Editing a nanobody against a GIY-YIG domain protein

The target is a GIY-YIG domain-containing protein from the Patescibacteria group, possibly just one domain of it. The site combines a beta strand carrying hydrophobic and basic side chains with neighbouring helices and a short loop.

Target sequence: MKWLVYILLCDQKTYYVGITNNLDDRIKTHRMKKNIGTKEFSDIRLVYKEVQVNKLSAAKREKQLKGWTKAKKQALIDGNLELLKKLSLPRA

Starting nanobody: QVQLVESGGGLVQAGDSLRLACAASGIIFIINVMGWFRQAPGKEREYIARITLITGYTYYADSVKGRYTISRDNAKNTAYLQMNSLKPEDTANYYCAASEPAVFNNGASEYDYWGQGTQVTVSS

Computed backbone of the complex, before any changes:
């Protein structure tokens, strides 16, 4: 069973990091405003996802990404490998 | 479903400029990156450029850097490729592509949606 770590862009300015084993259902939950972390936002856009081998590794990656600056998250979203190296981003 | 339709191709002279457009329609909120590839007869499909729709970040293949510019108009759901100083070796079928989130590299396998292509022919 695959686990995903994902990033949403909320109201074009706020990043939310989450994990799930069913991304489609989770996106429906966010858009139906049933997720406490995002229910106050009007616009939800999926901007990043990655596969993890299990829930434990996904939770560790989630915690790591939540601690990243906006600049690091944007570099990840852009696939900007050179900037990722310069920002010394850890890799899972 | 996302559909991509390219336009703007044609026959031009070496040194000319040309602007390609790619209009996206359908469930466009599921795509994060739009890009351009080209394929000359008998050759492998070649990456040209990409743009991240939410950030505007652009990335170019070395072969076109300085001559081509990718841009987007999010209100029209359209990506553009401005091609300047065209050479006969730029002759190819040009394809628009789009991906769902998490494009880390420039390979065609990272793109989920493709247009049918538009032909650009540069005569000497």
């Amino acid at each position: 069973m695959k686990w995903l770590v994902y990033i949403l862009l909320c109201d074009q300015k706020t990043y939310y990091v989450g994990i799930t084993n069913n991304l489609d259902d989770r996106i429906k939950t966010h858009r139906m405003k049933k997720n406490i972390g995002t229910k106050e936002f009007s616009d939800i856009r999926l901007v990043y996802k990655e596969v993890q081998v299990n829930k434990l590794s996904a939770a560790k990656r989630e915690k790591q990404l939540k601690g990243w600056t906006k600049a690091k998250k944007q570099a990840l979203i852009d696939g900007n490998l050179e900037l990722l190296k310069k920002l010394s981003l850890p890799r899972a | 479903q996302v559909q991509l339709v390219e336009s703007g191709g044609g026959l031009v002279q070496a040194g000319d400029s040309l602007r390609l457009a790619c209009a996206a329609s359908g469930i466009i909120f599921i795509i994060n990156v739009m890009g351009w590839f080209r394929q000359a007869p008998g050759k492998e499909r070649e990456y040209i450029a990409r743009i991240t729709l939410i950030t505007g970040y652009t990335y170019y293949a070395d072969s076109v850097k300085g001559r081509y510019t990718i841009s987007r108009d999010n209100a029209k759901n359209t990506a553009y490729l401005q091609m300047n100083s065209l050479k006969p070796e730029d002759t190819a079928n040009y394809y628009c592509a789009a991906s769902e989130p998490a494009v880390f590299n420039n390979g065609a396998s990272e793109y989920d949606y493709w247009g049918q292509g538009t032909q650009v022919t540069v005569s000497s």

Numbering is sequential along each chain, with no antibody scheme, and all edits are in the nanobody. Initially, CDR1 sits by target R31 and R45, CDR2 around target D78, and CDR3 along target L46 to K49. Every structure and outcome here is a computed view of the interface, and none is a bench measurement. Each design is built from the baseline, meaning the best so far, and compared with it.

The first design changes I to S at position 28, T to R at 52 and V to S at 103. T52 hydrogen-bonds to target D78, while I28 and V103 only graze target R45 and G79, respectively. It ranks worse, with no reliable pose. Arginine may be too long to replace threonine's close contact, though any of the edits could be responsible.

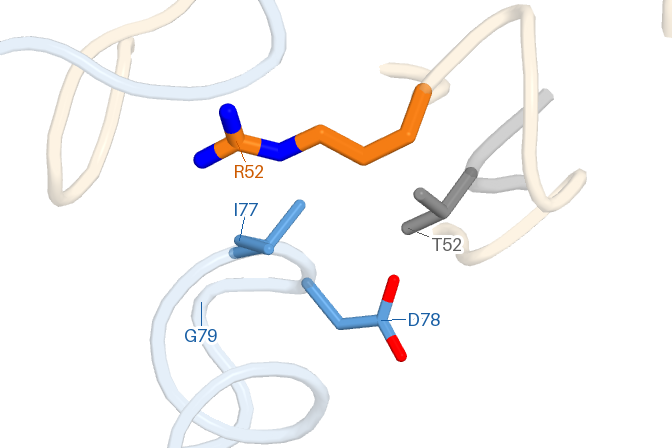
T to R at position 52, with the old side chain gray, the new one orange, and target I77, D78 and G79 blue. Each close-up shows one of several predicted models, with close polar atoms joined by dashes; the text counts only contacts that most of the models share.

Next come N to L at position 32, R to T at 50 and F to R at 104. R50 hydrogen-bonds to the target D78 backbone, N32 brushes target V47 and I77, and F104 brushes target L81. Binding is predicted to be far weaker, and the nanobody cannot be placed confidently. Losing the R50 bond is one plausible cause.

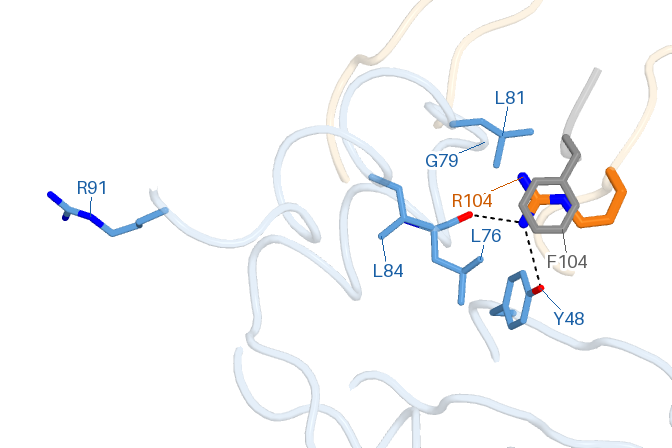
F to R at position 104, near target Y48, L76, G79 and L81.

Changing F to D at position 29 replaces a ring that rests against target R31. This is predicted to boost binding and becomes the baseline. D29 makes only light contact with target R31 and R45, so the benefit may come from placing a negative charge near these arginines.

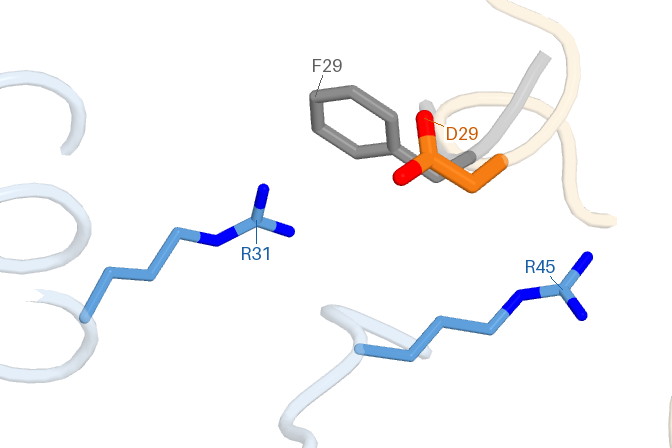
F to D at position 29, with target R31 and R45.

Another design combines T to A at position 55, Y to Q at 57 and P to L at 101. T55 hydrogen-bonds to target D78, Y57 lies against target D78 and N80, and P101 against target Y48. It underperforms badly in silico. No dependable pose emerges, perhaps because CDR2 and CDR3 are disturbed together.

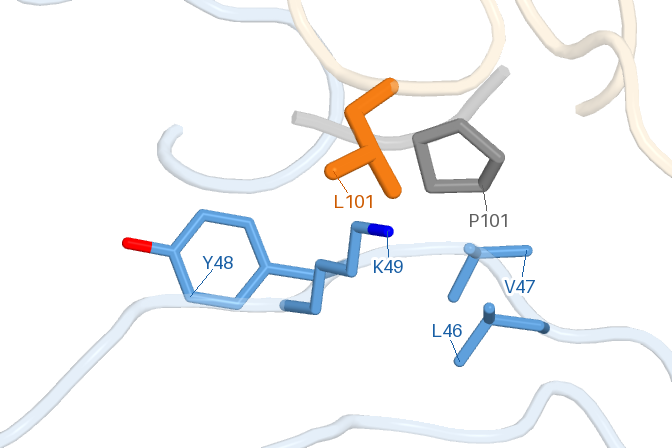
P to L at position 101, beside target L46 to K49.

P to N at position 101 alters only the proline touching target Y48. The design ranks far worse. With no trustworthy pose, contacts cannot explain why, but asparagine's polar side chain may fit poorly against this strand.

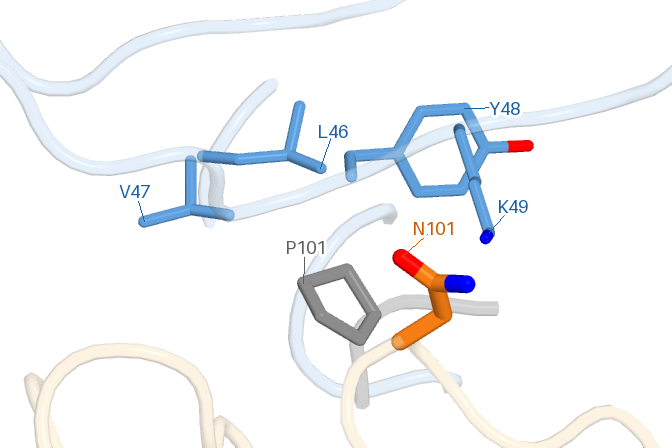
P to N at position 101, overlaid on the earlier pose beside target L46 to K49.

Y to R at position 57 replaces the ring covering target D78 and N80. It is predicted to diminish binding sharply, and the pose is uncertain. This spot seems to value an aromatic surface over a charge complementary to target D78.

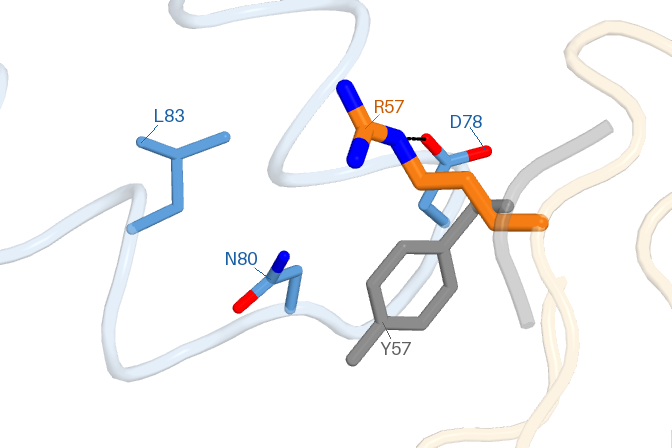
Y to R at position 57, with target D78, N80 and L83.

Now take I to T at position 28, N to V at 32 and I to V at 54. I28 grazes target R45, N32 grazes target V47 and I77, and I54 sits against target L9, R45, V47 and I77. The design outperforms the baseline in silico and replaces it. V32 now presses on target V47, V54 keeps its contacts except target I77, and T55 reaches target Q74. T28 remains peripheral. A better hydrophobic fit is plausible, but no edit can take sole credit.

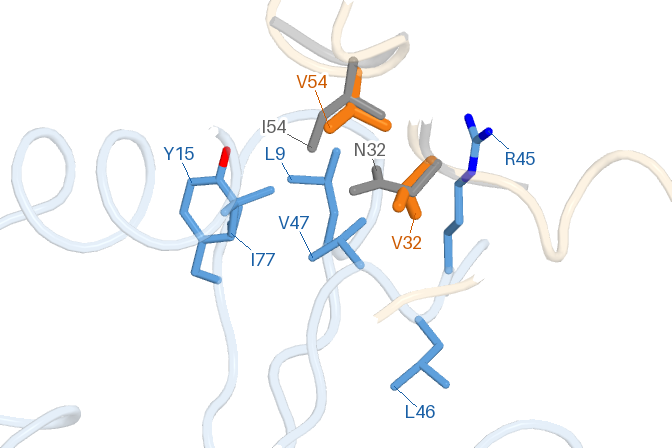
I to V at position 54 and N to V at 32, with target L9, R45, V47 and I77.

I to F at position 31 edits a residue whose backbone hydrogen-bonds to target R45. It is predicted to be harmful. The bond survives, so the contacts leave this loss unexplained.

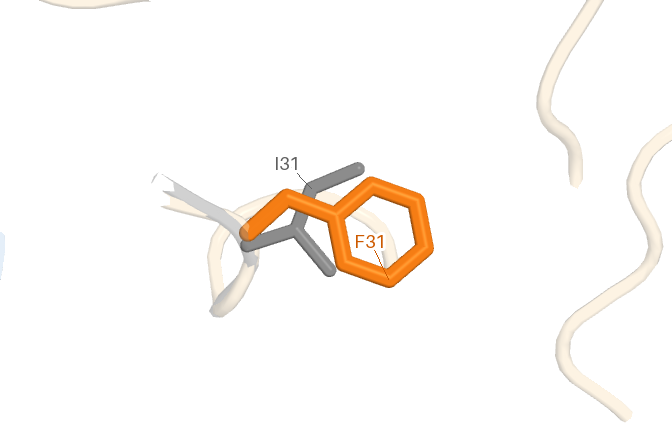
I to F at position 31, with no target residue close enough to draw.

P to G at position 101 removes a ring that now lies along target L46, V47 and Y48. The edit is predicted to be harmless, ranking about level, and the baseline stays. G101 has no stable contact, R50 loses its bond to target D78, and V103 leaves target Y48 and E50. Meanwhile E100 forms a salt bridge with target K49, A102 meets target Y48, and F104 meets target L76. Glycine's flexibility may let its neighbours compensate.

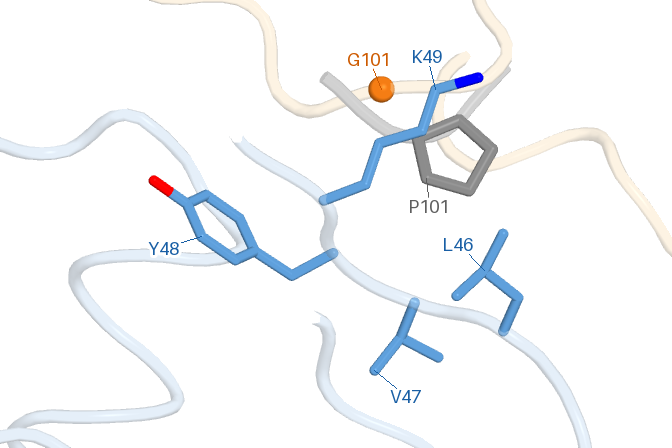
P to G at position 101, beside target L46 to K49.

The next design has I to F at position 31, V to N at 32 and A to P at 108. I31 bonds through its backbone to target R45, V32 touches target V47, and A108 has no lasting contact. It ranks far worse. N32 adds a hydrogen bond to the target V47 backbone, while CDR3 rearranges, with A102 gaining target Y48 and I77 and V103 losing target Y48 and E50. F31, unfavorable alone, probably contributes, and P108 may constrain the loop.

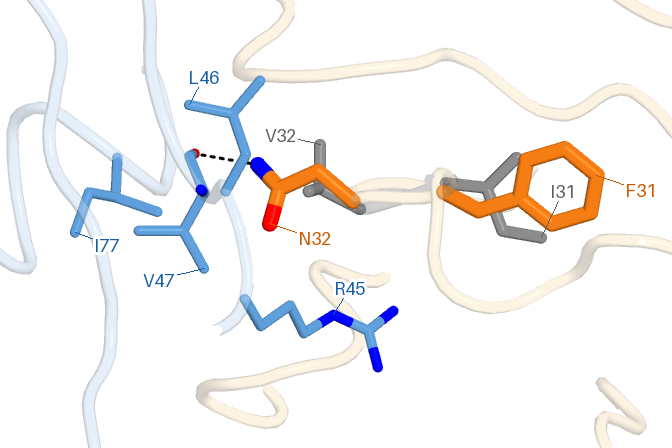
V to N at position 32 and I to F at 31, with target R45, L46, V47 and I77.

Consider V to N at position 32, E to Q at 100 and P to G at 101. V32 touches target V47, E100 has no steady partner, and P101 lines target L46 to Y48. This design is predicted to bind more tightly and becomes the baseline. The pose shifts: N32 hydrogen-bonds to the target V47 backbone, Q100 to target K49, the T28 backbone to target R45, and the D29 backbone to that of target L46. Binder V54, T55 and V103 each give up some packing. The new bonds along the strand likely outweigh that, though the edits' shares cannot be separated.

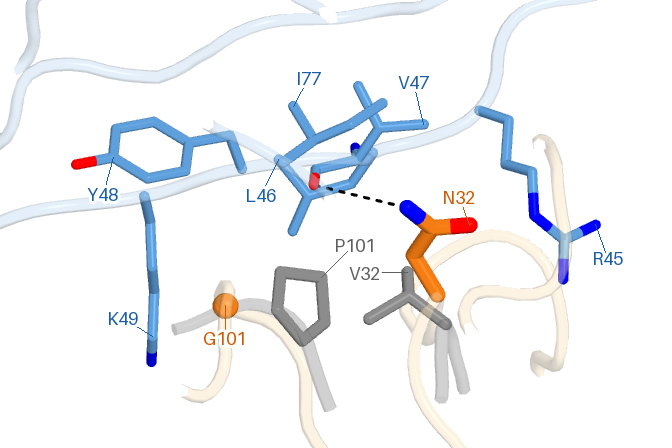
V to N at position 32 and P to G at 101, with target R45 to K49 and I77.

Then come T to R at position 28, D to E at 29 and F to P at 104. The T28 backbone bonds to target R45, D29 salt-bridges target R31 and contacts target R45 and L46, and F104 nestles among target Y48, L76, G79 and L81. The design underperforms in silico. In a shifted pose, R28 has no stable partner, the E29 backbone bonds to target K49, and P104 merely skims target L81. Losing both the CDR1 arrangement and the aromatic packing probably matters.

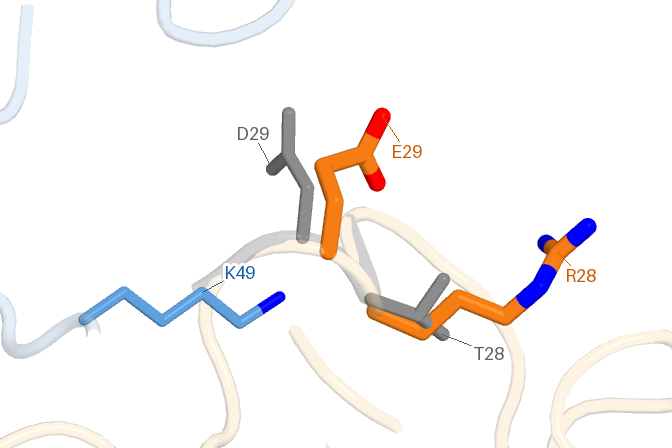
D to E at position 29 and T to R at 28, with target K49 and the old binder overlaid on the new pose.

Another design makes D to Q at position 29, G to D at 101 and F to M at 104. D29 and F104 hold the contacts just described, and G101 grazes target K49. Predicted binding falls steeply. D101 gains a salt bridge with target K49, but Q29 loses the one with target R31, and M104 keeps only target G79 and L81. T28 and R50 lose hydrogen bonds, and N32 switches partners. The new charge pair apparently cannot repay these losses.

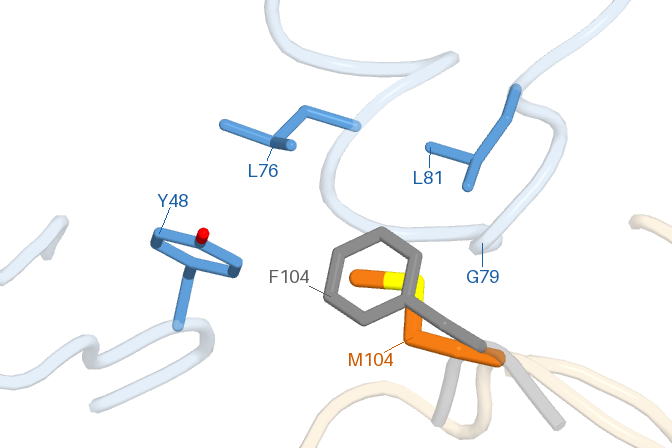
F to M at position 104, with target Y48, L76, G79 and L81.

Next are N to D at position 32, T to E at 55 and G to H at 101. N32 bonds to the target V47 backbone and T55 to target D78, while G101 brushes target K49. The combination is predicted to be very harmful and yields no convincing pose. Repulsion between E55 and target D78 is one suspect, and D32 also lacks asparagine's side-chain hydrogen-bond donor.

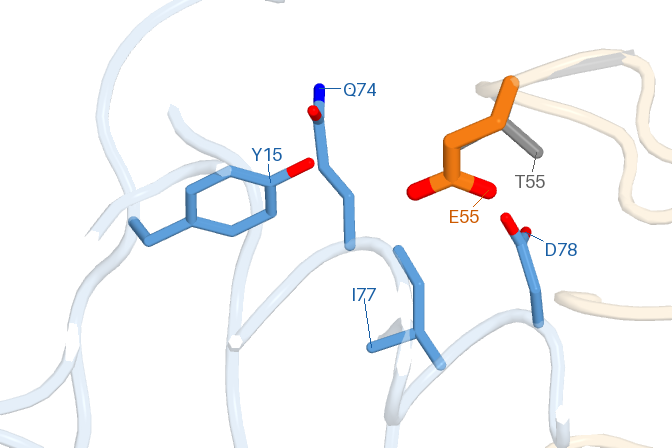
T to E at position 55, overlaid on the earlier pose near target Y15, Q74, I77 and D78.

T to A at position 28 comes with V to Y at 54 and Y to R at 57. The T28 backbone bonds to target R45, V54 touches target L9 and V47, and Y57 covers target D78 and N80. The design ranks far worse. Y54 adds contact with target I77 and a hydrogen bond to target Y15, but A28 disengages, R57 loses target N80, and R50 loses its bond to target D78. R57, very unfavorable alone earlier, is a likely contributor.

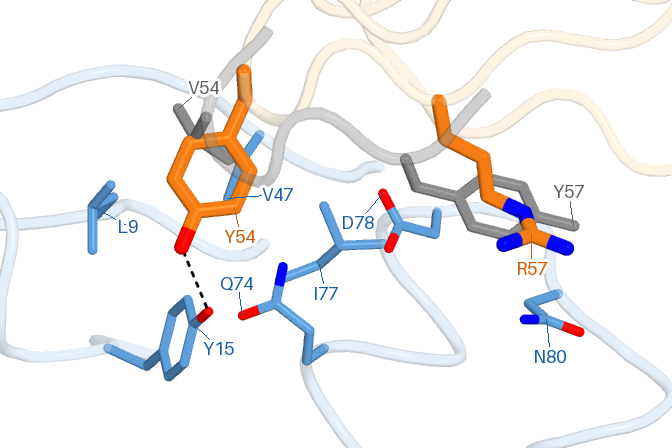
V to Y at position 54 and Y to R at 57, with target L9, Y15, V47, I77, D78 and N80.

V to Y at position 103 enlarges a residue that skims target D78 and G79. The design is predicted to bind more weakly. Y103 only brushes target G79. Elsewhere, Q100 reaches target L46 and binder D112 salt-bridges target K49, but T28 and D29 lose their contacts with target R45. The bulkier ring may nudge the nanobody at CDR1's expense.

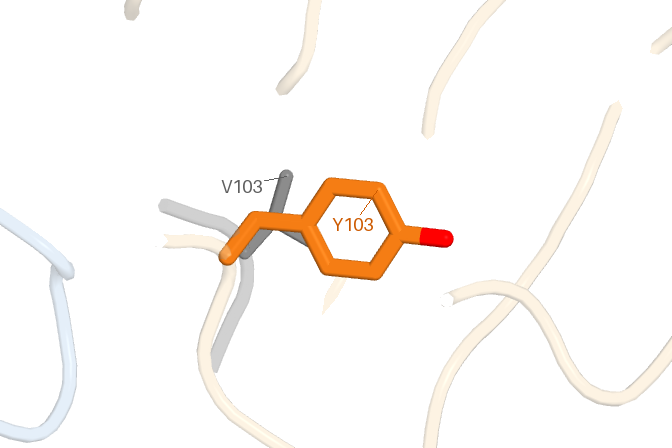
V to Y at position 103, with no target residue near enough to show.

The best design overall carries I to T at position 28, F to D at 29, I to V at 54, E to Q at 100 and P to G at 101, with position 32 back at its original N. It ranks far better than the start, and its interface is confidently predicted.

Final nanobody: QVQLVESGGGLVQAGDSLRLACAASGITDIINVMGWFRQAPGKEREYIARITLVTGYTYYADSVKGRYTISRDNAKNTAYLQMNSLKPEDTANYYCAASQGAVFNNGASEYDYWGQGTQVTVSS

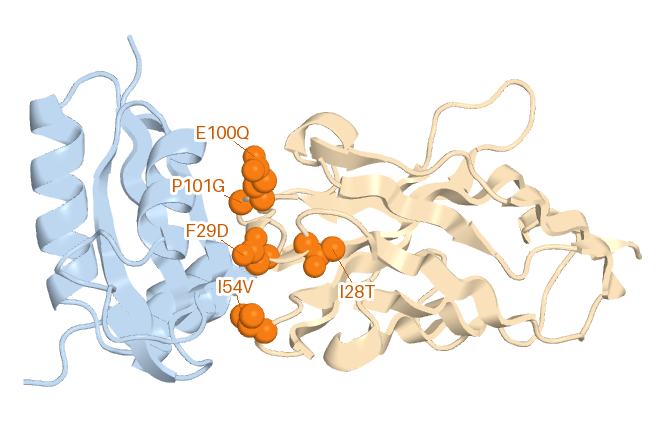
The final complex, with the target pale blue, the binder pale orange and side chains that differ from the start as orange spheres.

The predictions favor a binder that hydrogen-bonds along the target strand from R45 to K49, using its backbone at positions 28, 29 and 31 and amide side chains at 32 and 100, with a short acid at 29 facing target R31. Around target D78, they favor keeping binder R50, the small hydroxyl residues T52 and T55, and aromatic Y57. Hydrophobic packing comes from compact V54 on target L9 and V47, A102 on target Y48 and I77, and the F104 ring among target Y48, L76 and L81, while position 101 accepts glycine or proline.

They disfavor arginine at binder position 57, asparagine at 101 and large rings at 31 or 103, and, less certainly, an acid at 55 or loss of the ring at 104. In these models, an added salt bridge does not make up for loosening CDR1's hold on the strand.